Our target was a DUF424 domain-containing protein from the Methanosarcinaceae, a family of archaea. The site on it was a mostly helical surface, bordered by loops and strands, where an arginine lay among acidic and small hydrophobic residues.

The target sequence was: MYVKTYKTEKHFMVAACDKELIGQTLKNEKCEIKVNASFYQGEETTEDVLEDLLMRATTANLIGQKAVACAVRCGIVDPNTAIYFDEIPHALYFTL

The binder was a nanobody, which began as: QVQLQESGGGLVQPGSSLRLSCAASGFTFDKYNMHWVRQAPGKGPEWVSIIRSNGKRINYATSVKGRFSISRDNPSKTLYLQMNSLRPEDSAVYYCAREDRGSYYNLKNLGFPYRGQGTQVTVSS

In silico complex, binder last:
Amino acid sequence: MYVKTYKTEKHFMVAACDKELIGQTLKNEKCEIKVNASFYQGEETTEDVLEDLLMRATTANLIGQKAVACAVRCGIVDPNTAIYFDEIPHALYFTL
Amino acid sequence: QVQLQESGGGLVQPGSSLRLSCAASGFTFDKYNMHWVRQAPGKGPEWVSIIRSNGKRINYATSVKGRFSISRDNPSKTLYLQMNSLRPEDSAVYYCAREDRGSYYNLKNLGFPYRGQGTQVTVSS
């Protein structure tokens, strides 16, 4: 997986994706999304490291089976609400 | 060998409560996150809830938040689901599932390799 973090004084955003998705444009009947390397491709990460980052995140943007599964395991994403591009899930998390 | 056995299901009226139990054996229970999933006839599986191995982090499906409560007792190797204010749409077979890292390779189908045979919950007026 790739992860990129974005930190401000009030926010900590974690963007993560499965490695194979970088640069792809994903489409379904309702929308399309480009998996931009500039947004998602920071460092290569493991599931354990990503879960630790997600535990501290105020927001998260996740794409791919492995990345979204990490967020489910952290208790921040309901997988029933993920948007699918074929078998590829996309999920967002926001604290209020 | 990993074994999970659900119990506590039944036929109840809308607004009733049920408490499901899941007895675990054959693995170090306190090392694993645990899930509840459910499947109604003719539908795909639906994720219901997670509790982390230490019991400290919990989440629920939007459809059951505020009504269902997950808990675990690590010494007795038992997982629980307290279901309050039951509705007809909660009717399903309920499974407890042990999380493995590979169990989410297809989140759409909730392919948990370690789950029990399930317990039937039927809510009808």

Numbering ran sequentially along each chain, with no antibody scheme. All structures were computed, and every verdict on binding was a prediction from a modelled interface, not a measurement. Each variant was built from the best design so far, the parent sequence, and its swaps were kept only if it did better.

We began with Y104N, at a CDR3 tyrosine with no steady hold on the target. It was worth a look because it did not move predicted binding. Asparagine made no lasting contact either, which probably explained the tie, although the salt bridge from binder E99 to target R73 disappeared.

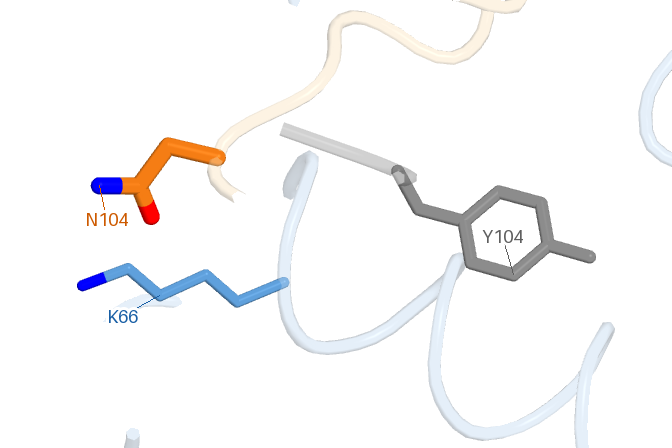
Y104N near target K66, with the old side chain gray, the new one orange and target residues blue. Throughout, dashed lines are the polar contacts of just the one model drawn; only those that persist from model to model count as bonds in the text.

Next came N59D/R101P/Y104V. Binder N59, in CDR2, had hydrogen-bonded to the backbone of target G75, R101 in CDR3 had formed salt bridges with target D48 and E51, and Y104 was idle. This nanobody was predicted to bind far less readily and could not be placed reliably. Removing a positive charge and adding a negative one plausibly suited this acidic surface poorly, but no swap was isolated.

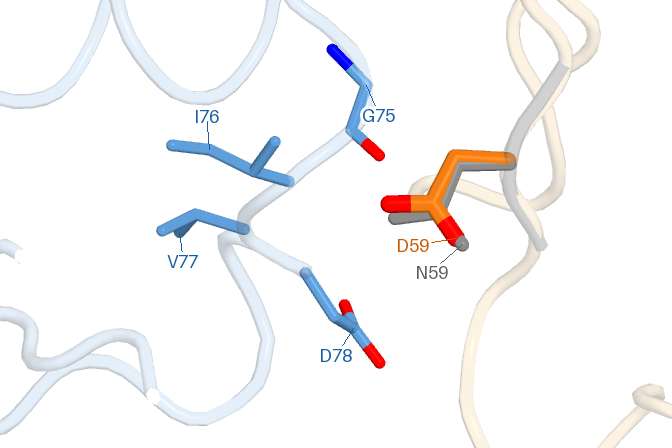
N59D overlaid on the parent pose, beside target G75, I76, V77 and D78.

R52Y/Y105N changed two hydrogen-bonding residues: binder R52 had reached the backbone of target R73, and the backbone of binder Y105 had reached target Q65. The variant's predicted affinity decreased. Y52 kept its bond and leaned against target R73 and C74, but N105 only grazed Q65, and binder E99 lost its salt bridge. Those losses may have outweighed the added packing.

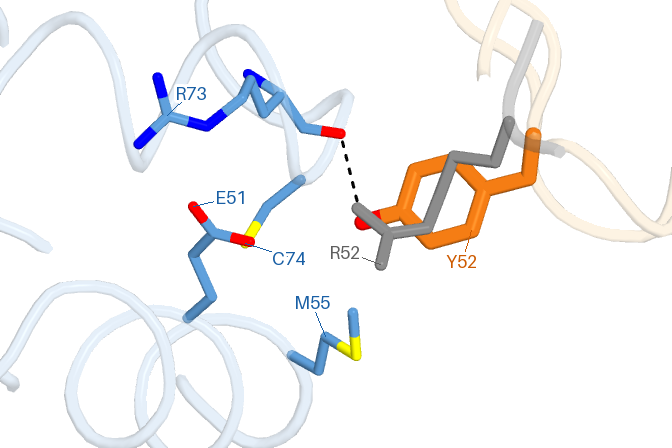
R52Y with target E51, M55, R73 and C74.

R52Y/I58T/N59L lay entirely in CDR2, where R52 and N59 had bonded to the target's backbone and I58 had no steady partner. The modelled strength of binding shrank sharply, and no dependable pose emerged. A leucine side chain cannot make asparagine's hydrogen bond, which may have been part of the trouble.

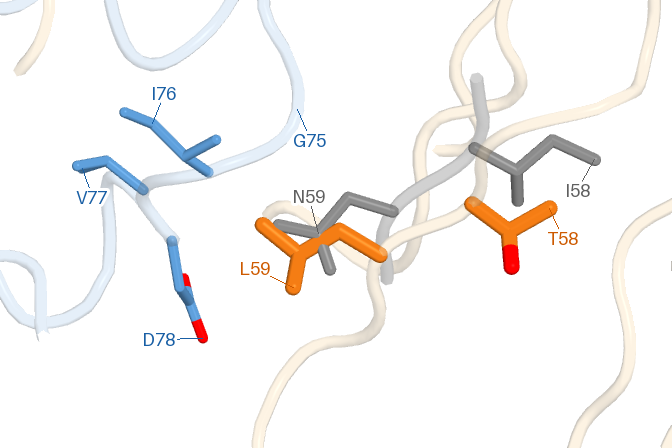
N59L and I58T with target G75, I76, V77 and D78.

N33Y replaced a CDR1 asparagine that only brushed target R73. In its presence, predicted binding appeared enhanced, and this variant became the parent sequence. The tyrosine rested against R73, probably because its longer, flat side chain could span the gap, and aromatic rings pair well with arginine.

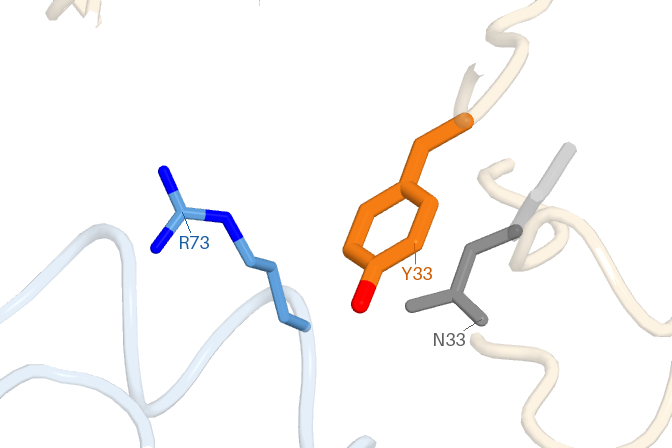
N33Y with target R73.

I50Q/L107A altered two hydrophobic residues. Binder I50 had pressed against target R73, while L107 had covered target V68, A69 and P79 and bonded through its backbone to Q65. Computed against the parent sequence, the outcome was strongly negative for binding, with no trustworthy pose. Lost hydrophobic packing was a reasonable suspect, at either position or both.

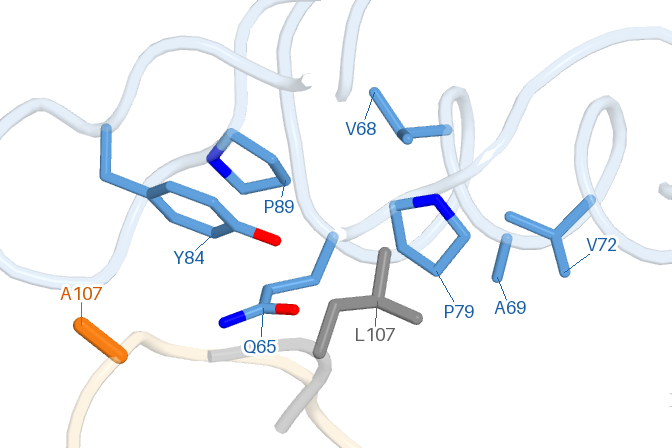
L107A overlaid on the parent pose, near target Q65, V68, A69 and P79.

E99L/K108F/N109G removed polar side chains from CDR3. E99 had paired with target R73, K108 had touched target Y84 and bonded to the backbone of D86, and N109 had bonded to target E87. This variant was instructive because it severely impaired predicted binding. Its placement was too uncertain to read, but none of the new residues offered a polar side chain, a likely handicap opposite these partners.

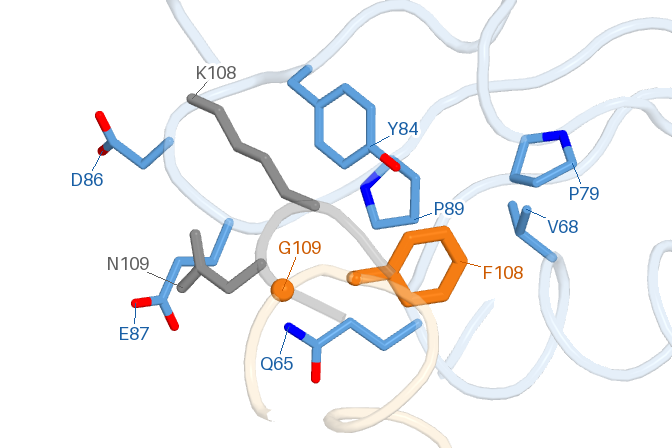
K108F and N109G near target Y84, D86 and E87.

In Y105R/L107H, the old tyrosine had skimmed target Q65, V72 and R73, and the leucine had filled the hydrophobic patch around target V68. The binder was now expected to engage much less readily, and it found no convincing pose. Histidine may have been too polar for that patch, or the new arginine too near target R73.

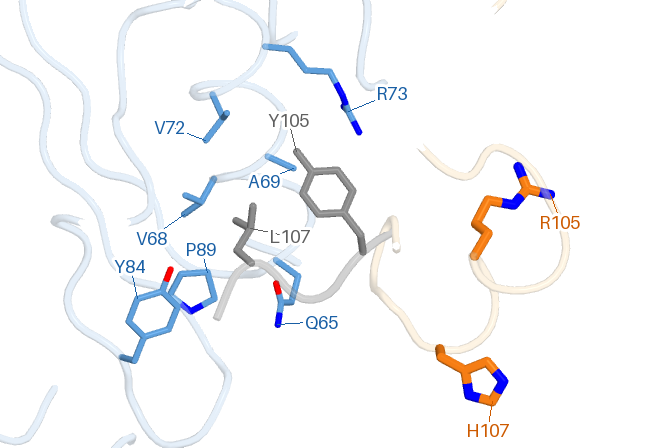
L107H and Y105R overlaid on the parent pose, near target Q65, V68, A69 and R73.

R57K/Y105E/L107G changed the same pair, plus binder R57, which had lain against target M55. Predicted affinity fell steeply. The nanobody shifted, leaving K57 barely in reach of target M55 and C74, E105 without a partner and G107 just brushing target Q65. Binder N106 and K108 also lost their hydrogen bonds to target E87 and D86. Every variant lacking L107 had fared badly, suggesting an anchor, although it was never changed alone.

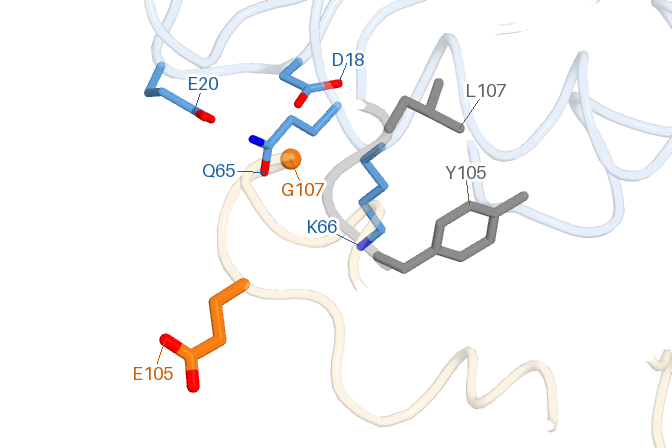
L107G and Y105E with target D18, E20, Q65 and K66, the old binder laid onto the new pose.

N59S shortened an asparagine that, in this parent sequence, touched target G75 and bonded to the backbone of V72 and V77. The computed strength of binding persisted. Serine kept only the contact with G75, so those hydrogen bonds were apparently dispensable.

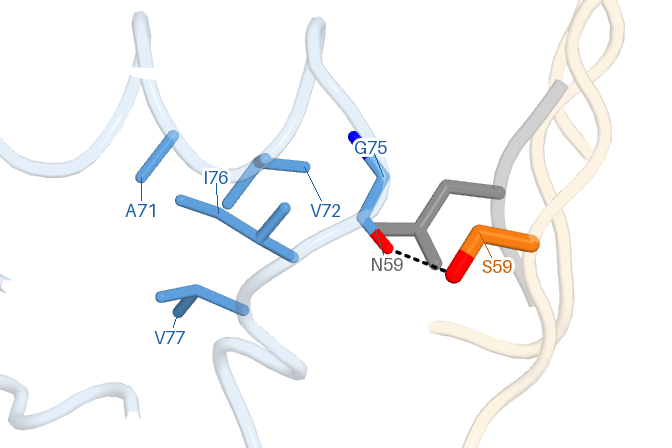
N59S near target V72, G75 and V77.

N59L put a hydrophobic residue against that same stretch of target backbone. With it, modelled binding appeared diminished. Leucine lay against target G75 and V77 without the hydrogen bonds, and binder T62 lost a bond to target D78. Since serine had shed asparagine's bonds harmlessly, the likelier problem was a bulkier, nonpolar group disturbing its neighbours.

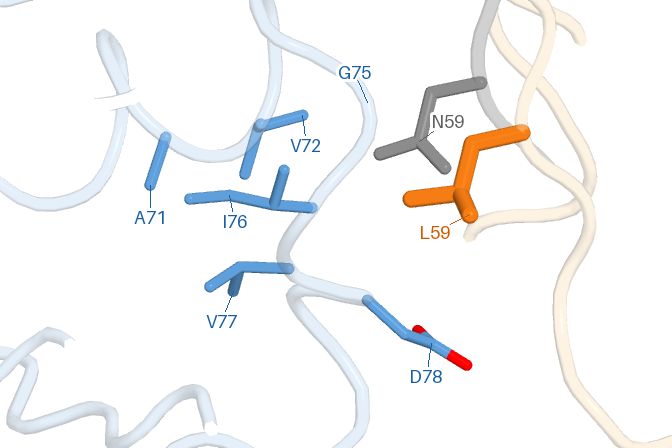
N59L near target G75, V77 and D78.

N54D/E99D combined a swap at a CDR2 residue with no steady contact and a shortening of the glutamate that lay against and paired with target R73. Relative to the parent sequence, the computed outcome was positive for binding, and both swaps were carried forward. D99 kept the salt bridge, while D54 stayed unengaged. Binder Y105 gained a hydrogen bond to R73, and binder R52 lost a salt bridge to target E51. Perhaps the shorter acid made room around R73, but the credit could not be divided.

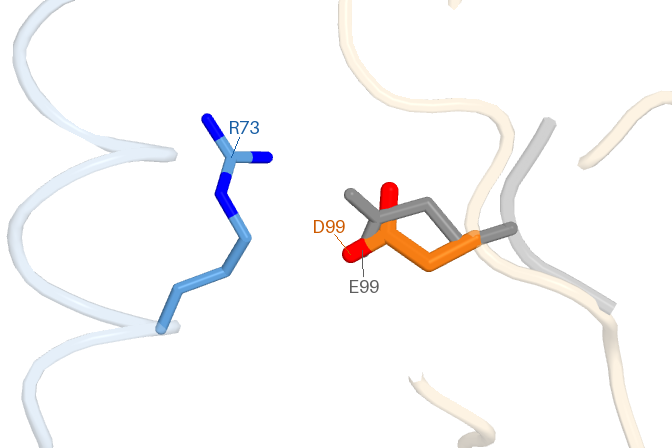
E99D with target R73.

R101K exchanged the arginine that bridged target D48 and E51 while lying against the like-charged R73. It deserved attention because it left predicted binding about level. Lysine reproduced those contacts, suggesting that the charge mattered more than the group carrying it.

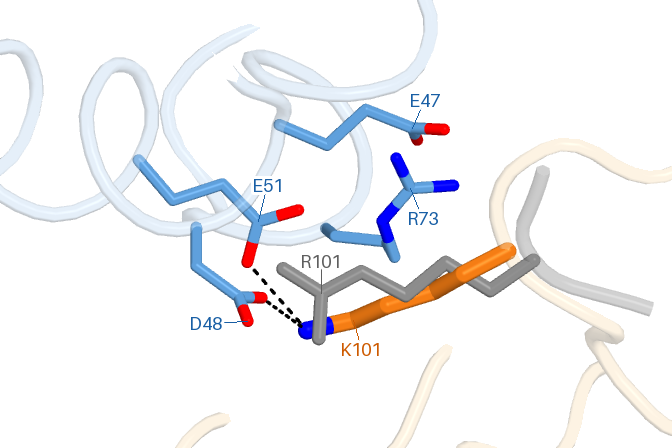
R101K with target E47, D48, E51 and R73.

Y33N/R101K repeated that swap and removed the tyrosine resting on target R73. This binder was predicted to attach less readily. N33 scarcely reached R73, K101 bridged only to target D48, and binder Y105 lost its bond to R73 as other contacts rearranged. With R101K neutral alone and N33Y helpful alone, the missing ring was the probable cause.

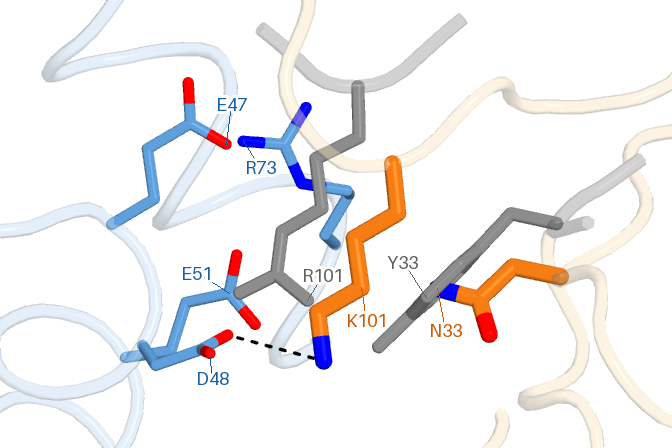
R101K and Y33N with target E47, D48, E51 and R73.

R52K/I58T/Y104E involved the fringe of the interface: binder R52 by now had no steady contact, nor did Y104, and I58 only grazed target G75. Predicted affinity increased, and all three swaps entered the parent sequence. Yet K52 and E104 remained unengaged and T58 still only grazed G75, so the contacts did not explain the gain.

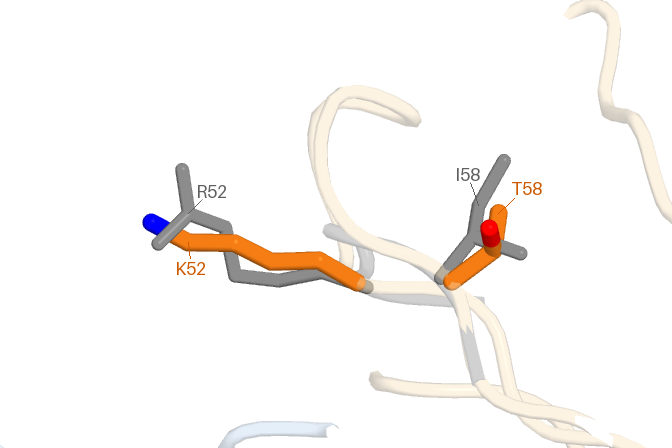
I58T and R52K, with no target residue near enough to draw.

Y105F removed the hydroxyl from a tyrosine that sat on target A69 and hydrogen-bonded to R73. The expected strength of binding held. Phenylalanine stayed on A69 without the bond, which implied that the hydroxyl contributed little.

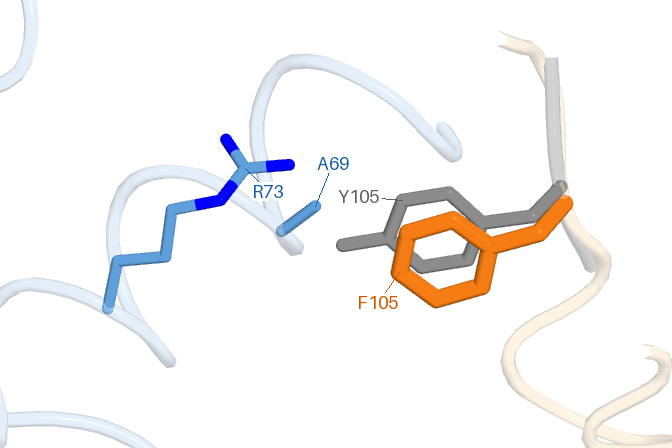
Y105F with target A69 and R73.

K31D/R101K reversed the charge of a CDR1 lysine with no steady contact and again replaced the arginine facing target D48 and E51. With both present, predicted binding appeared unaffected, so neither was kept. D31 found no partner and K101 retained the salt bridges, which likely accounted for the tie. Binder Y105 lost its bond to target R73, again at no evident cost.

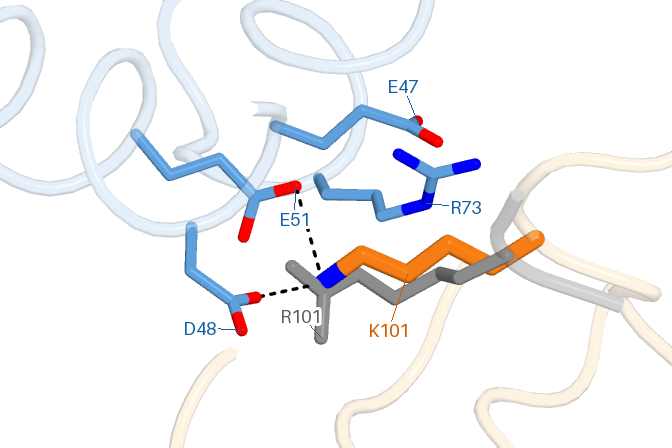
R101K beside target E47, D48, E51 and R73.

The best design therefore carried N33Y/R52K/N54D/I58T/E99D/Y104E. It was predicted to bind far better than the starting nanobody, through a confidently modelled interface.

Its sequence was: QVQLQESGGGLVQPGSSLRLSCAASGFTFDKYYMHWVRQAPGKGPEWVSIIKSDGKRTNYATSVKGRFSISRDNPSKTLYLQMNSLRPEDSAVYYCARDDRGSEYNLKNLGFPYRGQGTQVTVSS

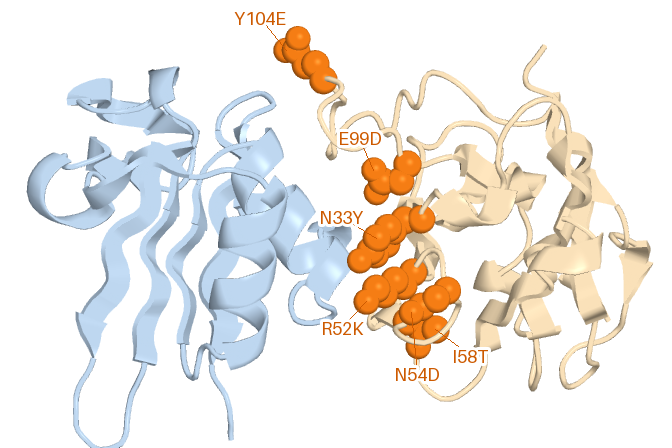
The whole final complex, with the target pale blue, the binder pale orange and side chains that differ from the start as orange spheres.

So what did this target want? The predictions favored surrounding its R73, with an aromatic ring at binder position 33 and an acid at 99, supported by I50. They favored a positive side chain at 101, arginine or lysine, opposite target D48 and E51. On the evidence of combined swaps, they also favored leucine at 107 over target V68, A69 and P79, and polar residues at 108 and 109 facing target D86 and E87. Binder position 59 suited a small, neutral polar residue, and 105 accepted tyrosine or phenylalanine. Framework W47 and T62 held the target around D78, though neither was varied.

The clearest things to avoid were leucine at 59 and giving up the ring at 33. The largest predicted losses came from combinations, most of which stripped out either the binder's L107 or a charged CDR3 residue paired with the target.